# Side-chain replacements in a minibinder against a globin domain

The target is a globin domain-containing protein from Gammaproteobacteria.

Target sequence: MSTITKTNLKRFQQSLRRISLKQGFYDTFYDHFIAQSDEIAAIFHARDMDQLKGKLKETLQMVEDALMGKPGVVLYLEMLGRIHTRLKVDQRHFEMWKYALLSTIERYDDEYDAEVKMAWEAAIETVVSLMYPESSMVGMAASQ

Starting minibinder: MLEKFLEKNKDVIIEEFKVTEKEFKELMKRSKKLDVFDEESVREFYAYVADLVTAGVSISNLPLIEDFAFDLYKVIQGEAEANQ

Backbone model:
């Protein structure tokens, strides 16, 4: 069972709070994410950007809820992982999403350092393990 | 709330997710049997929904499917909280 340390959880929460107060964080994230490939740009081509920013904000709050072990969120993450598996979501798209997020946090978090980066990475890895509880061995270097 | 949410989204479910009318009726039947306080009931329902909304579509529909799944989660979570 993947678990985040208390120290990393606290650093994640503090960083999440700091970036949530920054103007332009969500805009910059989508600019970075869309710029990485034409496939990603096409997926988001006709989407309402205010709606997308709201969805990302809710997603980050849900990441926090998942790290705190809320059962309803864990069940939802299992459903989301099943959807991704059935649609054969490419790990490259996830890596592009993760890169865009970490890059944007670095730009907007006034207290960003290696420890904040590690806390976000630990948070993301914990959520991934909740999404794919039986398939953590799938894909090469993508293992735990 | 769940039944109303699904009825409100019927056109998206059928037209965008390529779910048949017969399959939609089955979805509605399962939603009526869902016990939001039973972890296994919710897990089974979520697995059913995941399979249903992905069977006839491709990755290009992923953002719309994720929007639907998140809204579904919010509805189910709201029912569980309201009935405490």
């Amino acid at each position: 069972m993947s678990t985040i340390t208390k120290t990393n959880l606290k650093r994640f929460q503090q960083s999440l709070r700091r970036i949530s107060l920054k103007q332009g964080f969500y805009d910059t994230f989508y600019d970075h994410f869309i710029a990485q490939s034409d496939e990603i740009a096409a997926i988001f081509h006709a989407r309402d950007m205010d709606q997308l920013k709201g969805k990302l904000k809710e997603t980050l709050q849900m990441v926090e809820d998942a790290l705190m072990g809320k059962p309803g969120v864990v069940l939802y993450l299992e459903m989301l992982g099943r959807i991704h598996t059935r649609l054969k979501v490419d790990q490259r798209h996830f890596e592009m999403w993760k890169y865009a997020l970490l890059s944007t946090i670095e730009r907007y978090d006034d207290e960003y350092d290696a420890e904040v980066k590690m806390a976000w990475e630990a948070a993301i890895e914990t959520v991934v393990s909740l999404m794919y509880p039986e398939s953590s061995m799938v894909g090469m270097a993508a293992s735990q | 709330m769940l039944e109303k949410f699904l009825e409100k989204n019927k056109d998206v479910i059928i037209e965008e997710f390529k779910v048949t009318e017969k399959e939609f009726k089955e979805l509605m039947k399962r939603s009526k049997k869902l016990d939001v306080f039973d972890e296994e009931s919710v897990r089974e329902f979520y697995a059913y929904v995941a399979d249903l909304v992905t069977a006839g579509v491709s990755i290009s529909n992923l953002p719309l499917i994720e929007d639907f799944a998140f809204d579904l989660y919010k509805v189910i979570q709201g029912e569980a909280e309201a009935n405490q």

All structures and changes in binding described here are computed predictions, and none is confirmed by measurement.

## Round 1: A47Y+A50Y+S58Y+F70I

In the starting design, the first template, A47 and A50 on helix 3 touch target R82, loop residue S58 grazes target L87, and F70 on helix 4 meets target E58, M62 and Y76. The variant is predicted to bind less strongly, so the template stays.

Y47 and Y50 reach target M79, but binder Y46 and I70 lose target Y76. The added rings may displace helix 3, though no replacement is isolated.

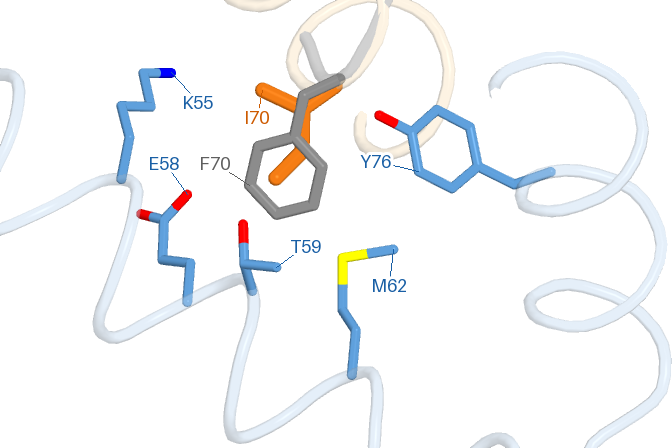
F70I near target K55, E58, M62 and Y76, with the old side chain gray, the new one orange and target residues blue. Only one of the repeated predictions is pictured each time, with dashes for its possible hydrogen bonds; only those that persist from model to model count as bonds in the text.

## Round 2: E39A+A50V+D51E+S58P

Binder E39 touches target L75, A50 touches target R82 and I83, D51 pairs with target R82 and R86, and S58 is peripheral. Bearing these replacements, the binder is predicted to bind about as strongly, so the template stays.

V50 adds target M79 while E51 loses both salt bridges, effects that may cancel.

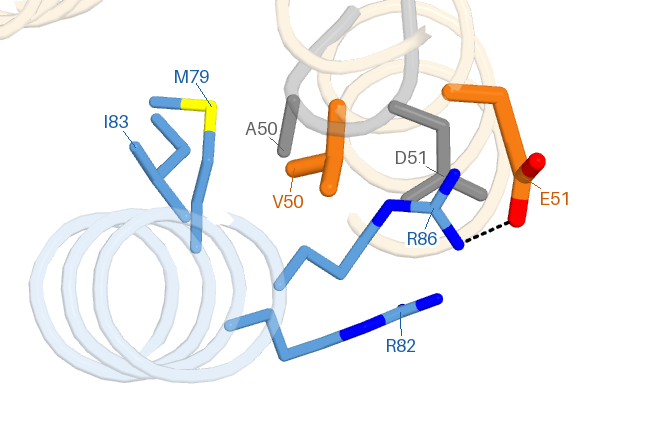
A50V and D51E near target M79, R82, I83 and R86.

## Round 3: D67S+F70M

On binder helix 4, D67 forms a salt bridge with target R47, and F70 lies against target E58, M62 and Y76. D67S+F70M makes predicted binding stronger, and the variant becomes the template.

S67 hydrogen-bonds to target Q51 and touches K55, while M70 spans target K55, E58, T59 and M62. Flexible methionine may follow this helical surface better than a rigid ring, although serine could share the credit.

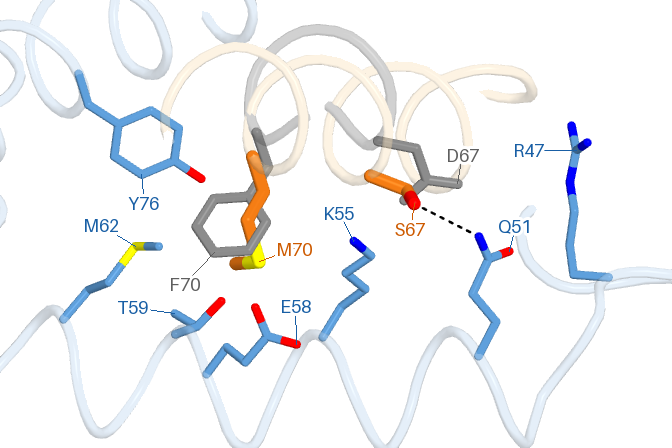
D67S and F70M near target R47, Q51, K55, T59 and M62.

## Round 4: Y46I+D51S+L62F+P63V

Binder Y46 covers target L75, Y76 and M79, and D51 holds target R82 and R86. L62 meets target L87, and P63 meets target I43, F44 and L52. For predicted binding, the set is strongly detrimental.

F62 adds target H84 and V89, but I46 loses target Y76, V63 loses target I43, and S51 forms no salt bridges. These losses plausibly outweigh the added packing.

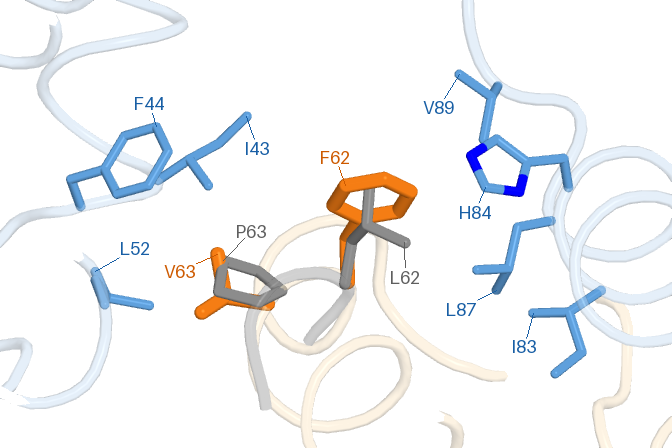
L62F and P63V near target I43, F44, L52, H84 and L87.

## Round 5: T54N+V57A+P63L+K74R

Binder T54 nestles among target I83, R86 and L87, hydrogen-bonding to the arginine, with binder V57 nearby. P63 occupies its hydrophobic patch, and K74 pairs with target E58. The variant is expected to bind less strongly.

R74 keeps the salt bridge, but N54 and A57 make little or no contact, and L63 retains only target F44. Poorer fit at 54 and 63 is a likely cause.

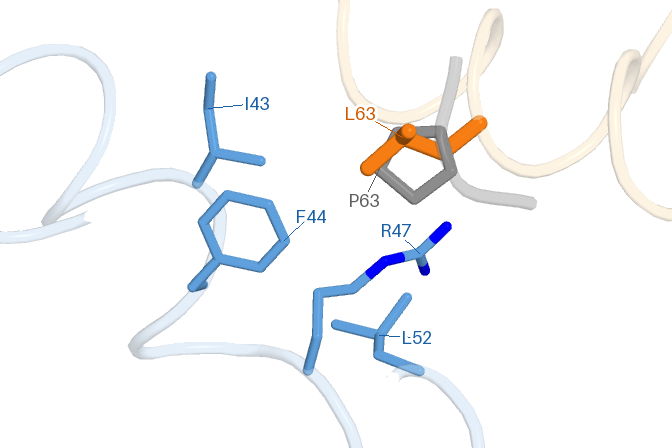
P63L near target I43, F44, R47 and L52.

## Round 6: D51Q+T54Q+S67Q+K74H

Binder D51 and T54 hold target R86, S67 bonds to target Q51, and K74 pairs with target E58. With these replacements, the binder is expected to bind far less strongly.

This variant cannot be placed reliably on the target, so its contacts offer no explanation. Disturbing several polar interactions together may be responsible.

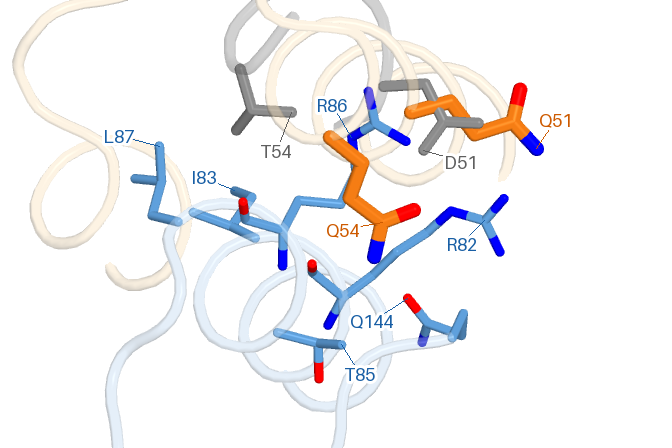
D51Q and T54Q laid onto the template's pose, near target R82, I83, R86 and L87.

## Round 7: E16D+E66L

Binder E16, on helix 1, makes no lasting contact, while E66 touches target L80 and hydrogen-bonds to target H84. E16D+E66L leaves predicted binding about the same and is not kept.

D16 stays out of contact and L66 rests against target H84, suggesting that nonpolar packing can stand in for the hydrogen bond.

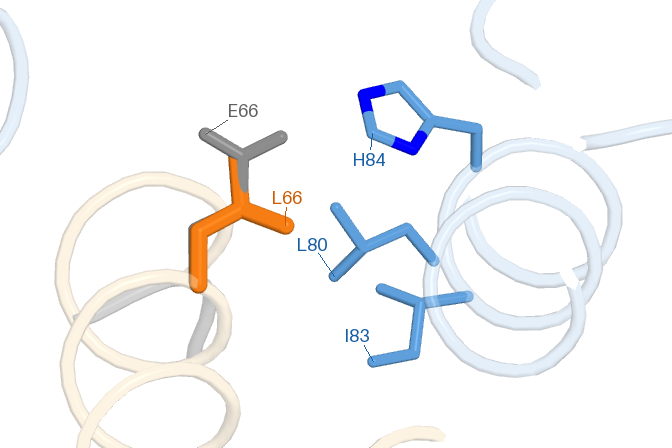
E66L near target L80, I83 and H84.

## Round 8: A50H+L62I

Binder A50 touches target R82, and L62 touches target L87. For modelled binding, A50H+L62I is detrimental.

I62 keeps its partner, while H50 turns to target M79 and I83. Binder Y46 loses target Y76, as in round 1, so a ring at 50 may disturb how helix 3 sits.

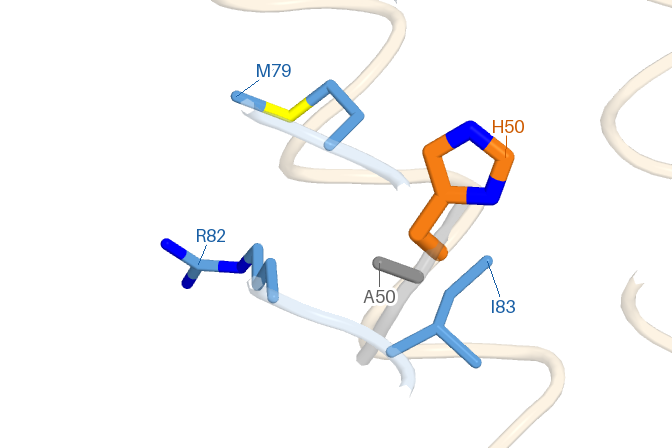
A50H near target M79, R82 and I83.

## Round 9: L62A+S67K

Binder L62 leans on target L87, and S67 meets target Q51 and K55. The L62A+S67K variant is predicted to bind less strongly.

A62 hardly reaches target L87, K67 touches target Q51 without a hydrogen bond, and binder D71 loses its salt bridge to target K55. Lost hydrophobic contact and added positive charge near that lysine could both contribute.

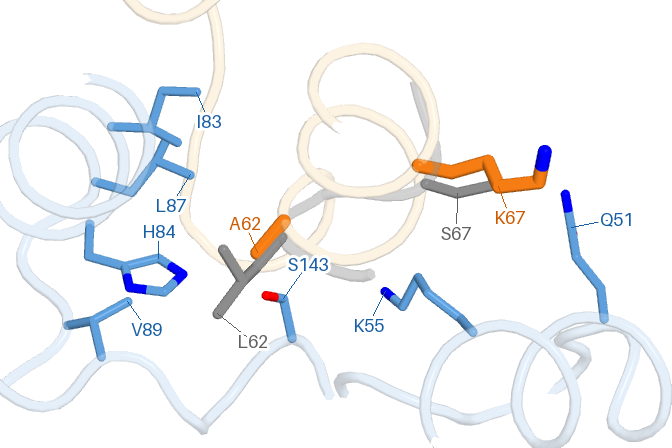
L62A and S67K near target Q51, K55 and L87.

## Round 10: S60N+L64D+I65V+E66L

Early in binder helix 4, S60 has a backbone hydrogen bond with target R47, which L64 only brushes. I65 touches target I83, and E66 meets target L80 and H84. Bearing these replacements, the binder is predicted to bind more strongly and becomes the template.

D64 forms a salt bridge with target R47, N60 keeps the backbone bond, V65 adds target L87, and L66 rests on target H84. The new charge pair is a plausible cause, since E66L appeared in a neutral round earlier, but L64D is not tested alone.

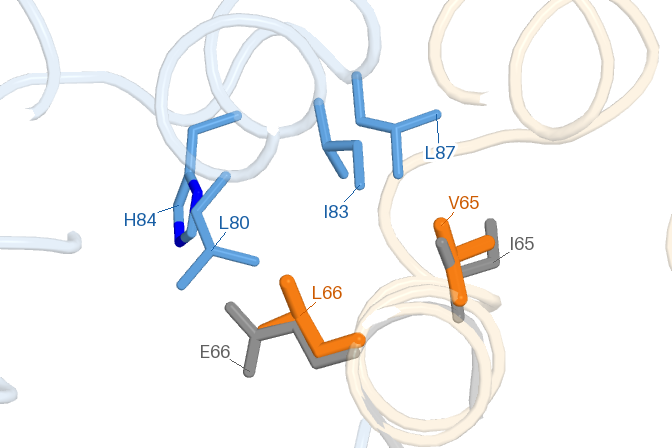
I65V and E66L near target L80, I83, H84 and L87.

## Round 11: V57M+I59M

Binder loop residue V57 grazes target L87, and I59 sits among target I43, V89 and H93. V57M+I59M makes little difference to predicted binding and is not kept.

Both methionines repeat the old contacts, suggesting that these sites tolerate another hydrophobic shape.

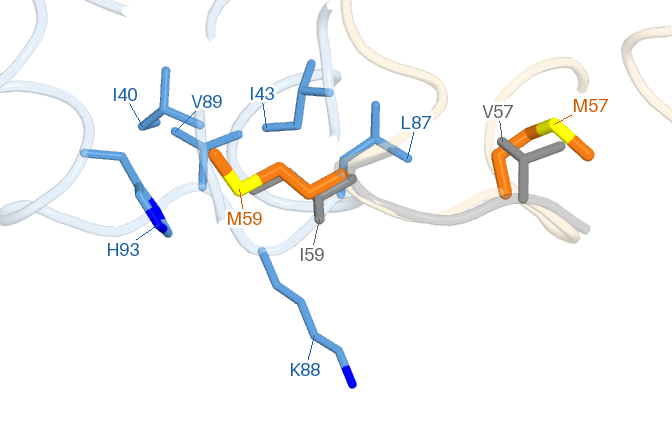
V57M and I59M near target I43, L87, V89 and H93.

## Round 12: Y46W+A69L

Binder Y46 covers target L75, Y76 and M79, and A69 touches the same methionine. For computed binding, Y46W+A69L is strongly detrimental.

W46 keeps those partners and L69 adds target Y76, yet binder A47 loses target R82 and T54 loses its hydrogen bond to target R86. Extra bulk around one patch may wedge helix 3 out of place.

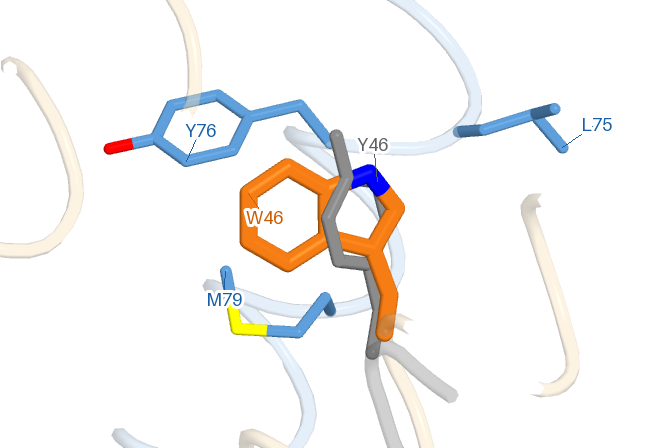
Y46W near target L75, Y76 and M79.

## Round 13: T54Q+P63W

Binder T54 contacts target I83, R86 and L87, while P63 contacts target I43, F44 and R47. The T54Q+P63W variant is predicted to bind far less strongly.

Q54 holds only target R86, W63 holds only target F44, and binder N60 loses its backbone bond. Both sites seem to need a particular compact shape, though their effects cannot be separated.

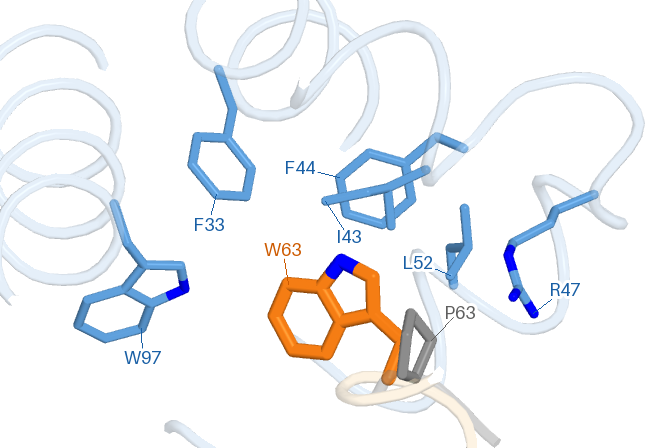
P63W near target I43, F44, R47 and L52.

## Round 14: E15N+S67G+Y73H+Q77M

Binder E15 lies outside the interface, and S67 touches target K55. Y73 covers target M62, V73 and Y76, and Q77 bonds to the backbone of target P71. With these replacements, the binder is expected to bind with similar strength, and the template stays.

H73 retains only target Y76, while G67 and M77 make faint contact. Binder M70 gains target Y76, which may partly compensate.

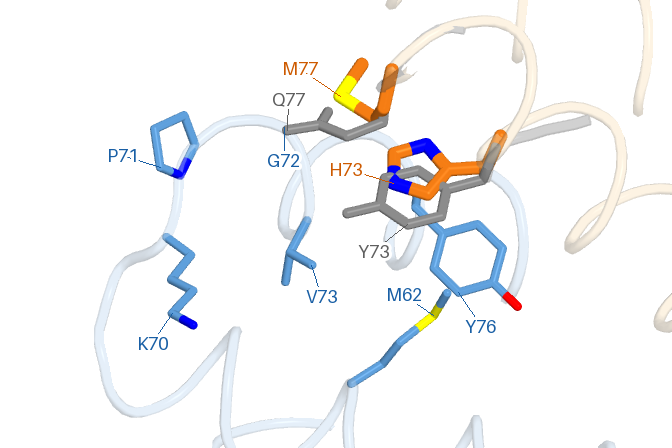
Y73H and Q77M near target M62, P71, V73 and Y76.

## Round 15: E39K+I59L+L66T+S67G

Binder E39, L66 and S67 touch target L75, H84 and K55 respectively, and I59 meets target I43, V89 and H93. The set leaves modelled binding about the same and is not kept.

K39 still touches target L75, L59 meets target E39 and I43, T66 shifts to target L80, and G67 loses most contact. Binder L62 picks up target H84, perhaps balancing the losses.

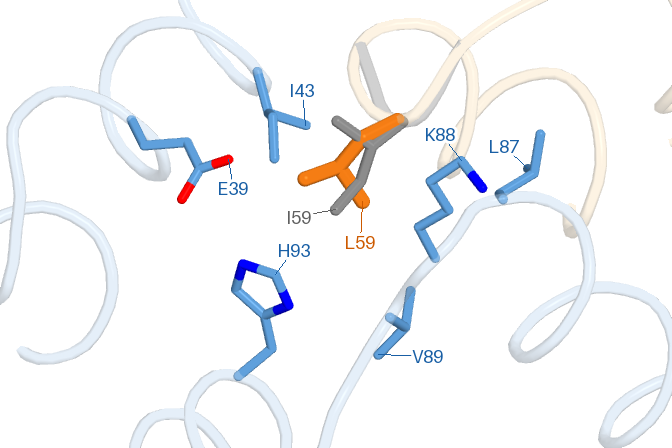
I59L near target E39, I43, V89 and H93.

## Round 16: Y46N+A47S+P63A+Q77A

Binder Y46 and P63 occupy their hydrophobic patches, A47 touches target R82, and Q77 bonds to target P71. For predicted binding, the set is strongly detrimental.

S47 keeps its contact, but N46 retains only target M79, A63 leaves target I43 and F44, and A77 disengages. Round 14 tolerated losing the Q77 bond, which points toward lost packing at 46 and 63.

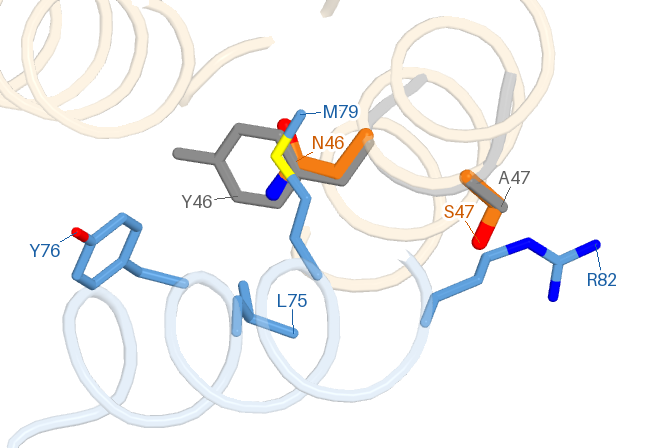
Y46N and A47S near target L75, Y76, M79 and R82.

## Round 17: Y46L+M70H

Binder Y46 covers target L75, Y76 and M79, and M70 spans target K55, E58, T59 and M62. The Y46L+M70H variant is expected to bind less strongly.

L46 loses target Y76. H70 trades target T59 for Y76 and hydrogen-bonds to target E58, which apparently does not repay the lost tyrosine and methionine packing.

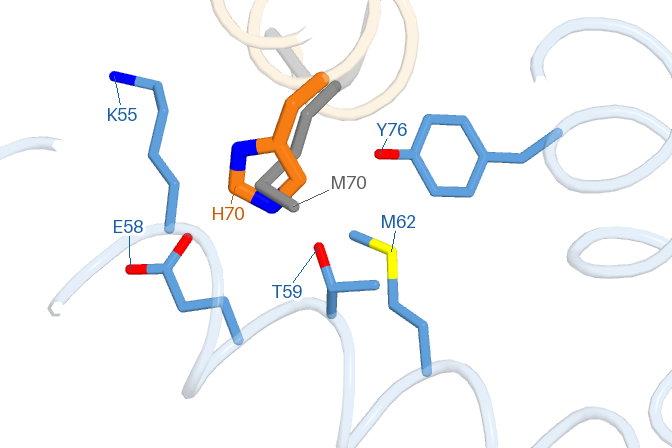
M70H near target K55, E58, T59, M62 and Y76.

## Round 18: I59L+L66T

Binder I59 contacts target I43, V89 and H93, and L66 contacts target H84. Bearing I59L+L66T, the binder is predicted to bind about as strongly, so the template stays.

L59 keeps only target I43, and T66 moves to target L80. Binder L62 again takes over target H84, suggesting that neighbors can share this surface.

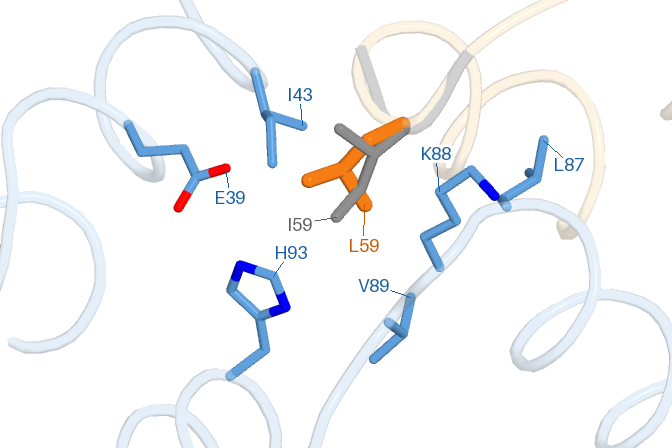
I59L near target I43, L87, V89 and H93.

## Round 19: I59L+N61Y

Binder I59 again starts among target I43, V89 and H93, while N61 skims target R47. I59L+N61Y makes predicted binding essentially no different and is not kept.

L59 retains target I43, Y61 stays marginal, and binder E81 gains a salt bridge to target K70. Position 61 seems too peripheral for a ring to help.

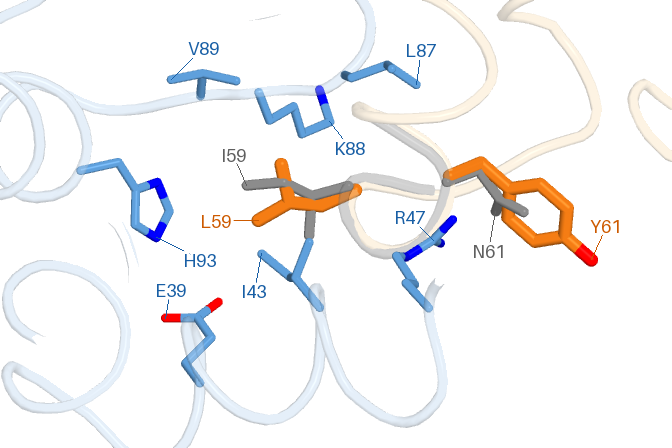
I59L and N61Y near target I43, R47, V89 and H93.

## The resulting design

The best design is the round 10 variant, carrying S60N+L64D+I65V+E66L on top of D67S+F70M from round 3. It has a confidently modelled interface and is predicted to bind far more strongly than the start.

Final sequence: MLEKFLEKNKDVIIEEFKVTEKEFKELMKRSKKLDVFDEESVREFYAYVADLVTAGVSINNLPDVLSFAMDLYKVIQGEAEANQ

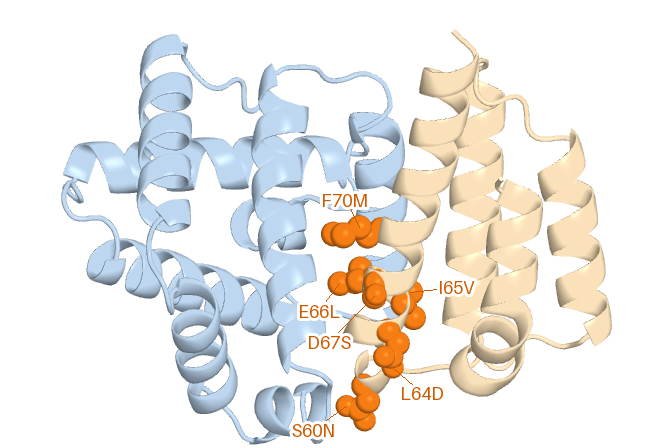
The final complex, with the target pale blue, the binder pale orange and side chains that differ from the start as orange spheres.

## What this target wants

On binder helix 3, the predictions favor tyrosine at 46 against target L75, Y76 and M79, small residues at 47 and 50, and threonine at 54 among target I83, R86 and L87. Aspartate at 51 complements target R82 and R86, although one neutral variant loses those salt bridges.

On helix 4, they favor leucine at 62 beside target L87, proline at 63 against target I43 and F44, an acid at 64 for target R47, valine at 65, a small residue at 67, and methionine at 70 along target K55 to M62. Position 59 accepts isoleucine, leucine or methionine, and 66 is also tolerant.

The predictions disfavor rings at 50, replacing Y46, T54 or P63, and enlarging 46 and 69 together, even when new contacts appear. Because every round combines replacements, each preference at a single position remains an inference.